The target was the ribosomal protein S18 acetylase RimI-like enzyme from Formosa.

Target sequence: MIKQLDCKQLEESIKIHILFQLSYTVEAERIGCKDFPPLKRTIDDYNNSSSLFYGFFENNALAGIIEIQVSEELTDIHSLVVNPKYFRCGIAKQLVNHVLETHPSACTIVETALLNTPATHLYKSLGFMEEKQFNSAEGIQKIQFKRCNKA

Starting minibinder, 72 residues: SSSSSEREERMRLLRKLMKEREEDMDERVELLEEDGDEEDEEDFERFRETYEEVMEFLRGKMKAIEEEEEQQ

In silico complex, binder last:
Amino acid sequence: MIKQLDCKQLEESIKIHILFQLSYTVEAERIGCKDFPPLKRTIDDYNNSSSLFYGFFENNALAGIIEIQVSEELTDIHSLVVNPKYFRCGIAKQLVNHVLETHPSACTIVETALLNTPATHLYKSLGFMEEKQFNSAEGIQKIQFKRCNKA
Amino acid sequence: SSSSSEREERMRLLRKLMKEREEDMDERVELLEEDGDEEDEEDFERFRETYEEVMEFLRGKMKAIEEEEEQQ
Repeated sequence: MIKQLDCKQLEESIKIHILFQLSYTVEAERIGCKDFPPLKRTIDDYNNSSSLFYGFFENNALAGIIEIQVSEELTDIHSLVVNPKYFRCGIAKQLVNHVLETHPSACTIVETALLNTPATHLYKSLGFMEEKQFNSAEGIQKIQFKRCNKA
Repeated sequence: SSSSSEREERMRLLRKLMKEREEDMDERVELLEEDGDEEDEEDFERFRETYEEVMEFLRGKMKAIEEEEEQQ
């Protein structure tokens, strides 16, 4: 079950923080990054965010989150995290599909670490095409994917 | 006053959130003791570090409210 989370509620921001820490710690280890920027976000950063957050719930447990910013021209996927306990259950795919269905902007973009192979395979499988590769300010090699609607 | 009432309401929320985190930690400890292995111990340590960060955050919020009262 996918529900929008209200990050303005402190309880919700704490749950977002906990899941982001769990998921991004595993990602940081996978890509070999010691100073991984997503891990530096605080509870207050989530609480004051202008992003939309959607949570995937499995048996009343929050198993995944997608964070987006939206305009008519563009949906920007800022974060996509899954609780490591629920890996390989298709949660990430369902969250991305939910965003594509509920926010039909002209285009959708997402950036991820080039070394994050599960993420790059996911986006390709959903019709995203590589737009560019670049290095972040922190020296992480990244890839941007883009998917545009014909209509 | 509404300021004093607001501080009381914020304090009650913070205590509730701390209790919920403590209950979640207790459940995690029990699960580790029943079925844990070396991989579960590493996962638990990551969870414990996040738990301590959240508790420190909540205590900081409570201290800030107490300081507001002292400035009255």

All structures and effects on binding described here were computed, not measured.

## Trial 1

The binder mutations L17->H/E53->K/L58->R were predicted to be strongly deleterious. In the starting design, L17 on the first helix lay against target L10 and E11. On the second helix, E53 hydrogen-bonded to target H17 and L58 grazed target I14. The variant could not be placed reliably on the target, so its contacts were unknown. Making two nonpolar positions polar and reversing the charge of a hydrogen-bond partner could both have contributed.

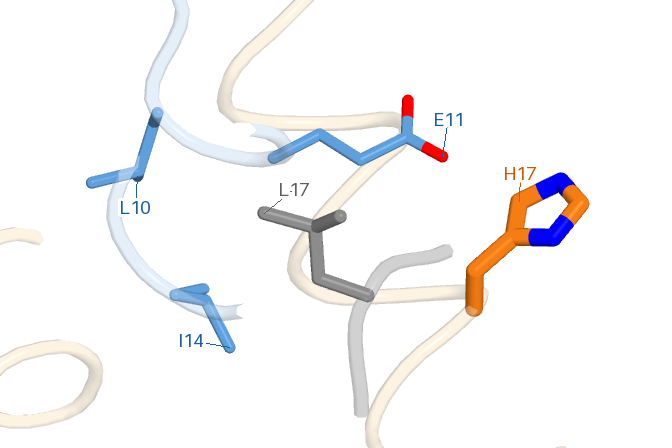
L17->H overlaid on the earlier pose, with the old side chain gray, the new one orange, and target L10, E11 and I14 blue. These views use one predicted model apiece and draw its polar contacts as dashes; only those that persist from model to model count as bonds in the text.

## Trial 2

Computed binding went down sharply with E20->R/E53->S/F57->L. Binder E20 sat near the like-charged target E11, so arginine looked reasonable there. However, serine may have been too short to reach target H17, and leucine offered less surface than the F57 ring that covered target L10, I43 and D44. No dependable binding geometry emerged to test these explanations.

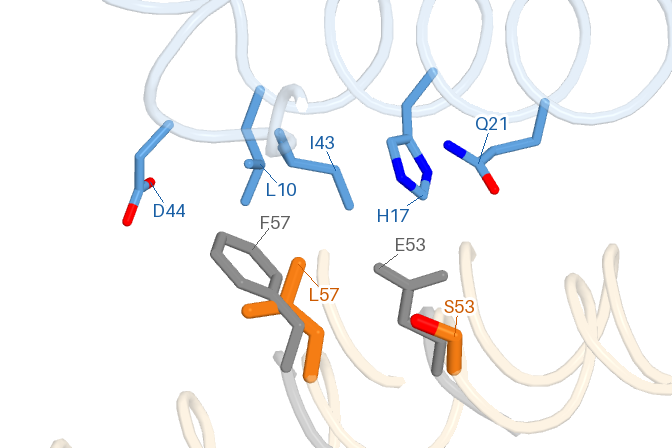
F57->L and E53->S with target L10, H17, Q21, I43 and D44.

## Trial 3

L17->Y/R46->L was predicted to be highly deleterious, leaving the binder's placement uncertain. Binder R46, on the second helix, had rested against target T25 and formed a salt bridge with target E29, which leucine could not supply. Tyrosine may also have been too bulky for the spot beside target L10 and E11.

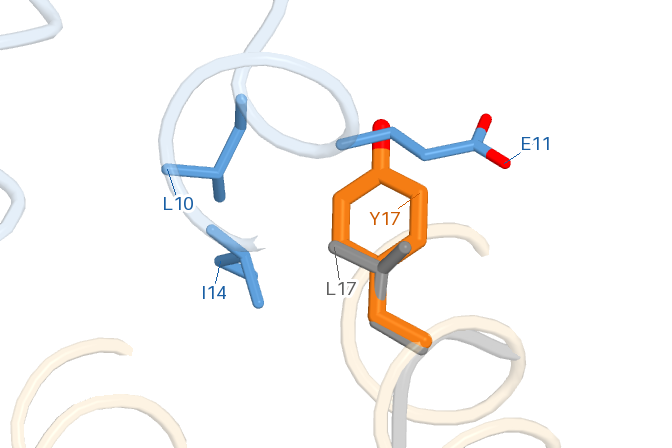
L17->Y overlaid on the earlier pose, near target L10, E11 and I14.

## Trial 4

With E20->V/E53->M, computed binding went far down and no convincing complex formed. Valine removed the negative charge near target E11, while methionine gave up the carboxylate that bonded to target H17. Every variant that had replaced binder E53 fared badly, which suggested that this bond mattered, although E53 was never mutated alone.

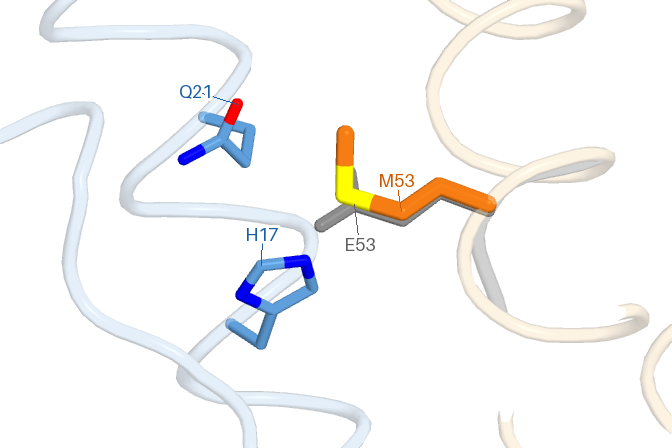
E53->M overlaid on the earlier pose, near target H17 and Q21.

## Trial 5

The pair L14->Q/L58->Y was predicted to be strongly deleterious. These binder leucines had only brushed target L10 and I14, respectively, yet the variant had no reliable docking arrangement. Such light contacts did not explain so large a loss. The leucines may have helped hold the binder's own helices together.

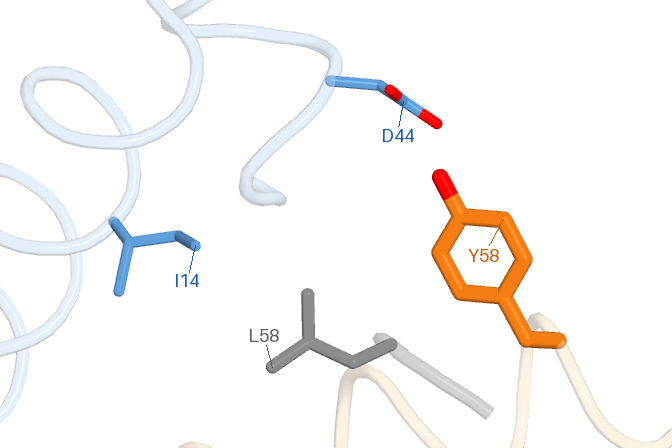
L58->Y overlaid on the earlier pose, near target I14 and D44.

## Trial 6

Computed binding went up sharply with F57->Y/E66->Q. Binder Y57 kept the ring's contacts with target L10, I43 and D44 and added a hydrogen bond to that aspartate. Tyrosine suited this mixed patch, offering a ring to the nonpolar residues and a hydroxyl to the acidic one.

Position 66, near the end of the second helix, made no lasting target contact before or after, so Y57 was the likelier source of the gain, though it was not tested separately. Both mutations were carried forward in the best design so far.

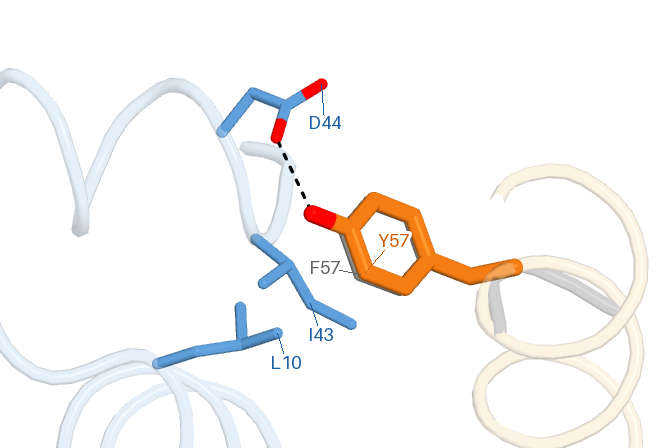
F57->Y with target L10, I43 and D44.

## Trial 7

E34->R/D43->Y was predicted to be beneficial. Binder D43, early in the second helix, had made no steady contact, whereas Y43 lay against target L22, P84 and K85 and hydrogen-bonded to target N83. The larger side chain thus spanned a target helix and a neighboring loop. R34 on the first helix, like E34, did not engage the target.

Elsewhere, binder D40 gained a salt bridge with target K85, and binder F47 and V54 settled against target I18 and I14, respectively. The extended interface plausibly explained the gain, and both mutations joined the best design so far.

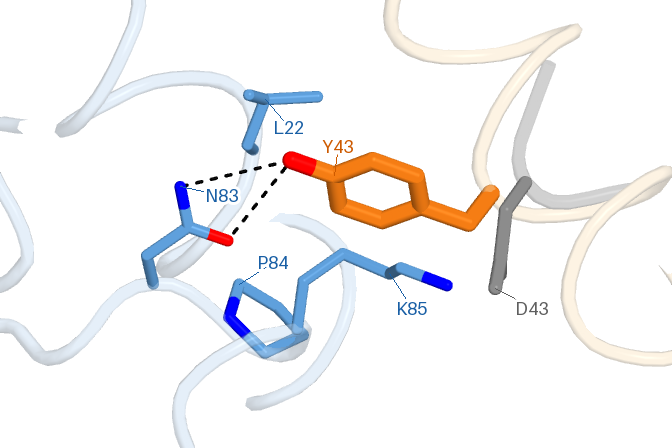
D43->Y with target L22, N83, P84 and K85.

## Trial 8

L17->D/D40->S/L58->I sent computed binding far down, with no trustworthy placement. Aspartate put a negative charge where leucine had met the nonpolar L10 and acidic E11 of the target, probably a poor match for both. Serine could not keep the salt bridge to target K85, and isoleucine changed the branching of a residue that skimmed target I14.

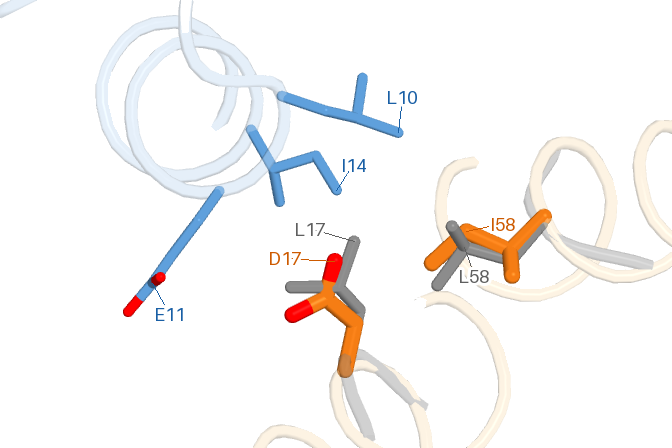
L17->D and L58->I overlaid on the earlier pose, near target L10, E11 and I14.

## Trial 9

The mutations K16->R/K19->R were predicted to be neutral. Binder K16, on the first helix, had formed a salt bridge with target E11 at the start but only grazed it in the best design so far. R16 restored the bridge, while position 19 stayed out of contact. The ion pair apparently added little, perhaps because water competed for both charges, and neither mutation was kept.

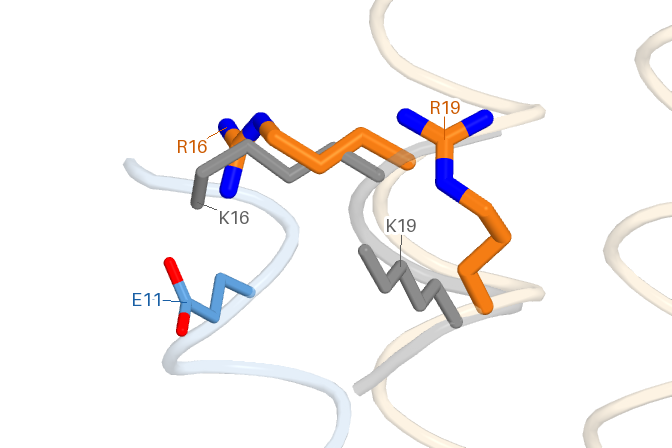
K16->R and K19->R with target E11.

## Trial 10

For L17->K/T50->Q, the prediction was strongly deleterious, and the binding geometry was unresolved. Lysine might have complemented target E11, but it sacrificed leucine's branched nonpolar surface beside target L10. Binder T50, midway along the second helix, had touched target I18 and Q21, where a longer polar side chain may have fitted poorly.

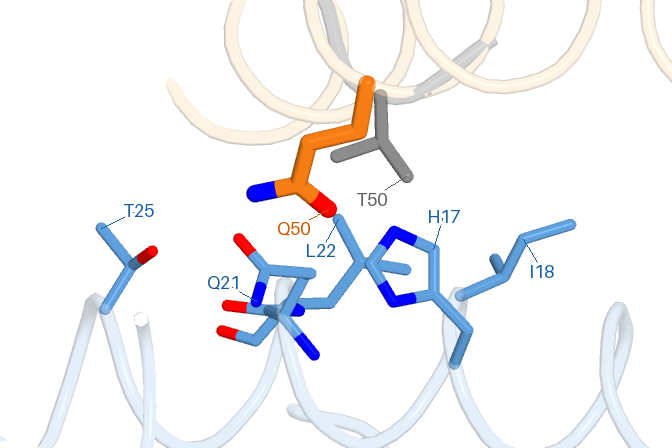
T50->Q overlaid on the earlier pose, near target H17, I18, Q21, L22 and T25.

## Trial 11

Computed binding went down steeply after E20->L/R46->Y, and the binder found no well-defined position. Tyrosine could not reproduce the salt bridge from binder R46 to target E29, and its rigid ring may have sat badly against target T25. Any relief from removing the charge near target E11 again failed to rescue the variant.

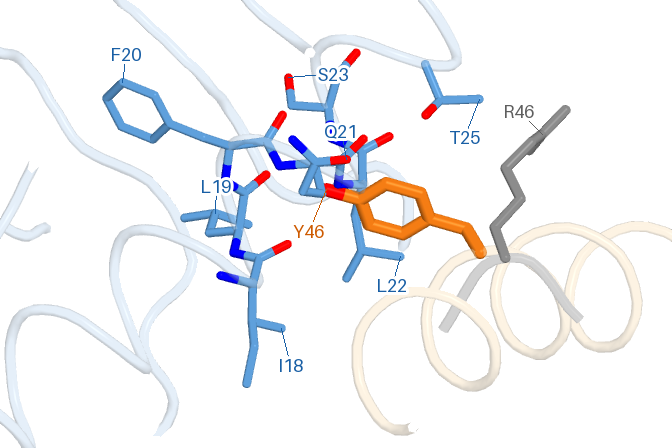
R46->Y overlaid on the earlier pose, near target residues including Q21, L22 and T25.

## Trial 12

V54->Y/Y57->I was predicted to be severely deleterious and yielded no credible complex. The small binder V54 had nestled against target I14 and I18, where tyrosine may have lacked room. Isoleucine at position 57 removed both the ring over target L10 and I43 and the hydroxyl that bonded to target D44.

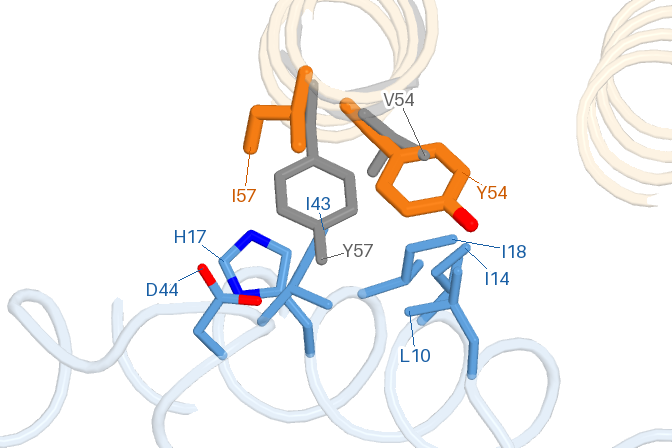
V54->Y and Y57->I overlaid on the earlier pose, near target L10, I14, H17, I18, I43 and D44.

## Trial 13

F47->V/V54->A brought computed binding far down, although this complex could still be modelled. Binder V47 kept phenylalanine's contact with target L22 but lost target I18. A54 only skimmed target I14, I18 and I43, where valine had sat firmly against the first two.

Binder R21 also lost target I18, and both the D40 salt bridge and the Y43 hydrogen bond to the target loop disappeared. New contacts from binder Y43 to target V26 and binder Y51 to target I18 did not compensate. The smaller side chains seemed to leave the hydrophobic center underfilled.

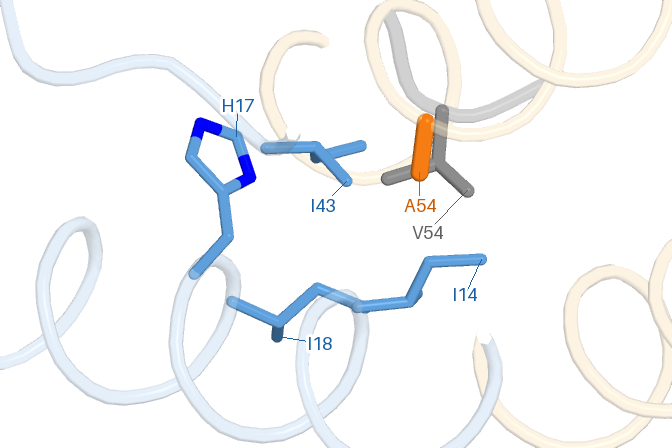
V54->A with target I14, H17, I18 and I43.

## Trial 14

Y43->K/K61->A was predicted to be strongly deleterious, with no reliable bound arrangement. Lysine replaced the ring that spanned target L22 and the loop, and may have been repelled by target K85. Binder K61, initially in a salt bridge with target D44, touched it only lightly by this stage, making position 43 the likelier cause.

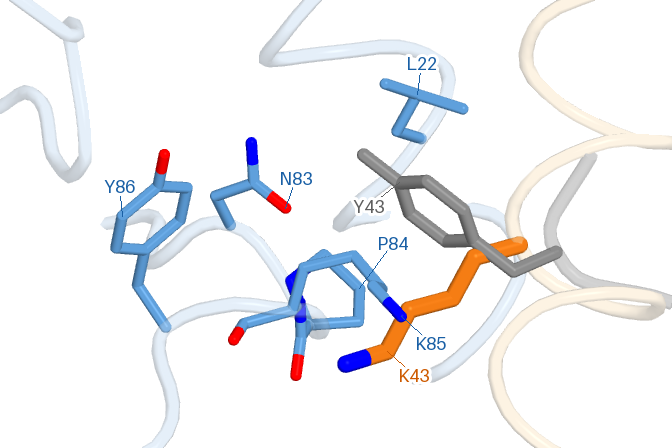
Y43->K overlaid on the earlier pose, near target L22, N83, P84, K85 and Y86.

## Trial 15

Computed binding went down with D40->P/Y43->F. Binder F43 still lay against target L22 and P84 but lost the hydrogen bond to target N83 and the contact with target K85. P40 gave up the salt bridge to that lysine, and binder F47 slipped off target I18. A ring alone appeared to preserve part of the interaction, but the cost of the missing hydroxyl could not be separated from that of the proline.

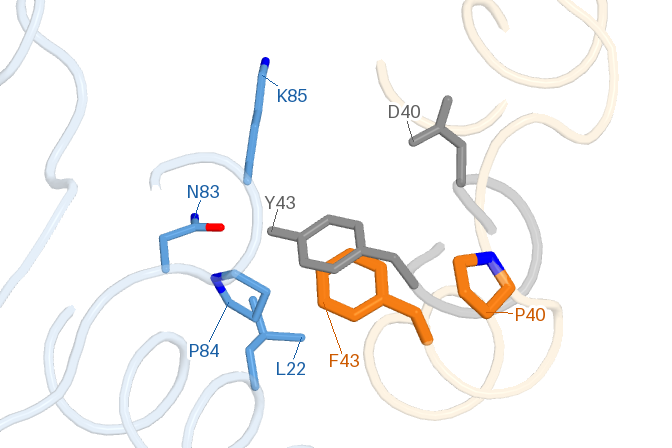
Y43->F and D40->P with target L22, N83, P84 and K85.

## Trial 16

E20->Q/Y57->K was predicted to be highly deleterious, and its docking was uncertain. On charge alone both looked sensible, with glutamine easing repulsion from target E11 and lysine facing target D44. However, lysine probably could not replace the ring over target L10 and I43, consistent with the earlier leucine and isoleucine variants at this position.

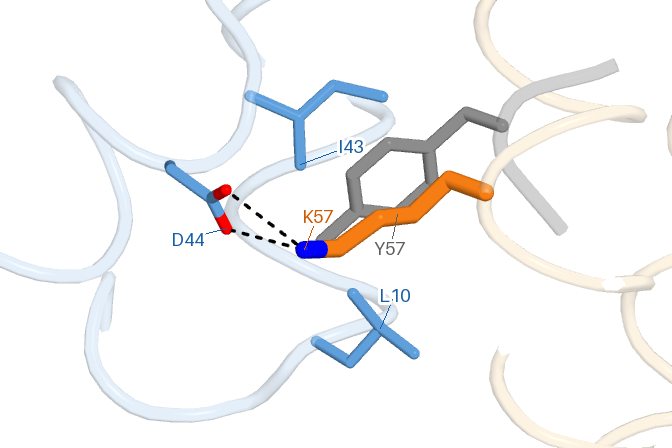
Y57->K with target L10, I43 and D44.

## Trial 17

With L17->K/R46->V/L58->F, computed binding went down a long way, and no new contacts could be assigned. Valine lacked the reach and charge to pair with target E29, lysine again replaced the leucine beside target L10, and phenylalanine added bulk near target I14. Any of these could have contributed.

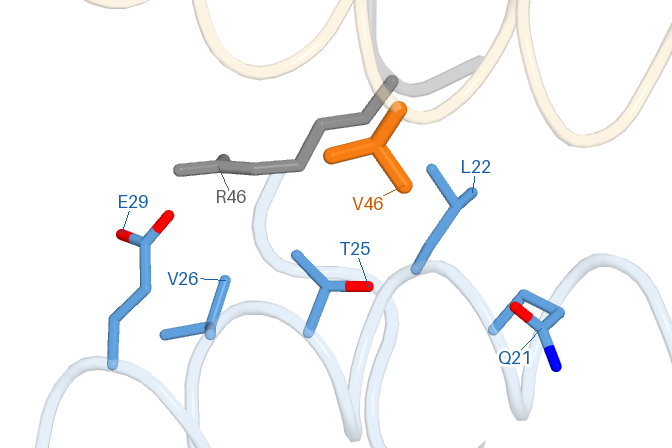
R46->V with target Q21, L22, T25, V26 and E29.

## Trial 18

M25->L/F44->Y/T50->I was predicted to be beneficial. Binder I50 retained threonine's contacts with target I18 and Q21 and also reached target L22. Isoleucine kept the branched shape while trading a hydroxyl for more hydrocarbon, which plausibly suited this nonpolar stretch. Binder positions 25 and 44 made no steady target contact before or after, though indirect effects remained possible.

Binder R46 exchanged its salt bridge with target E29 for hydrogen bonds to target Q21 and T25, and binder V54 traded target I18 for target I43. All three mutations entered the best design so far.

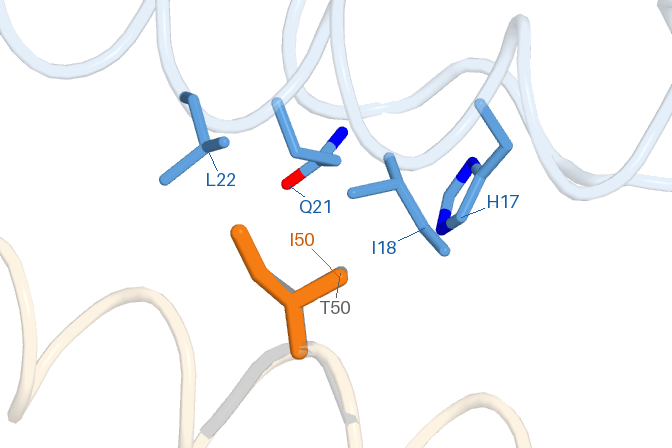
T50->I with target H17, I18, Q21 and L22.

## Trial 19

E49->P/E67->A was predicted to be neutral. Neither second-helix position engaged the target before or after. Binder R46 returned to target E29 at the expense of its hydrogen bonds, and binder Y43 lost contact with target P84. Proline usually strains a helix, but no clear penalty appeared here. The mutations were not kept.

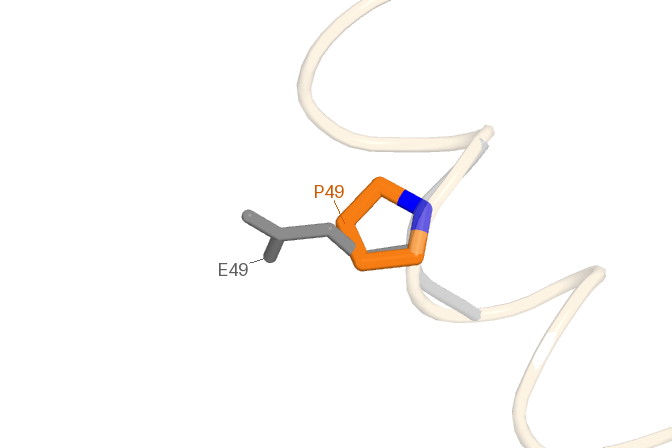
E49->P, with no target residue close enough to be drawn.

## What the predictions favored

The best design overall came from trial 18 and carried M25->L/E34->R/D43->Y/F44->Y/T50->I/F57->Y/E66->Q. Its computed binding was far above that of the start.

Final sequence: SSSSSEREERMRLLRKLMKEREEDLDERVELLERDGDEEDEEYYERFREIYEEVMEYLRGKMKAIQEEEEQQ

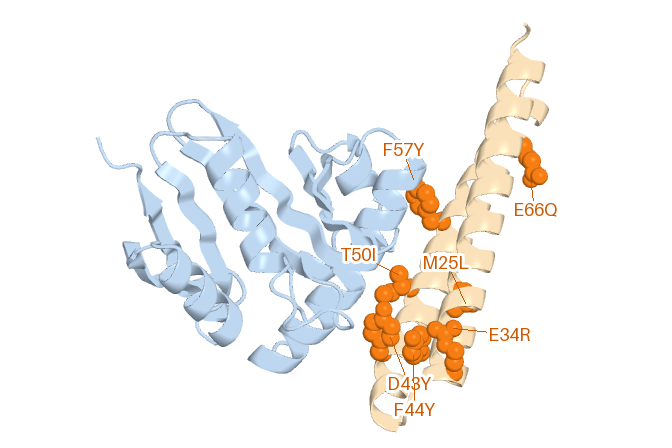
The final complex, with the target pale blue, the binder pale orange and side chains that differ from the start as orange spheres.

The predictions favored a binder helix with a nonpolar center and a tyrosine on either side. Binder F47, I50 and V54 together covered target I14, I18, L22 and I43. Binder Y43 and Y57 each combined ring contacts with a hydrogen bond, to target N83 and D44, respectively. From the first helix, L17 and R21 added contacts with target L10 and I18.

Around that center, the favored design paired binder D40 with target K85, binder E53 with target H17, and binder K61 with target D44. Binder R46 supplied a long polar side chain that could reach either target E29 or target Q21 and T25.

The predictions disfavored variants with nonaromatic residues at binder positions 43 or 57, smaller residues at both 47 and 54, or tyrosine at 54, as well as those replacing L17, D40, R46, E53 or L58. Removing the like charge at binder E20 never offset the mutations that accompanied it. Because every trial combined mutations, these preferences remained inferences about the individual positions.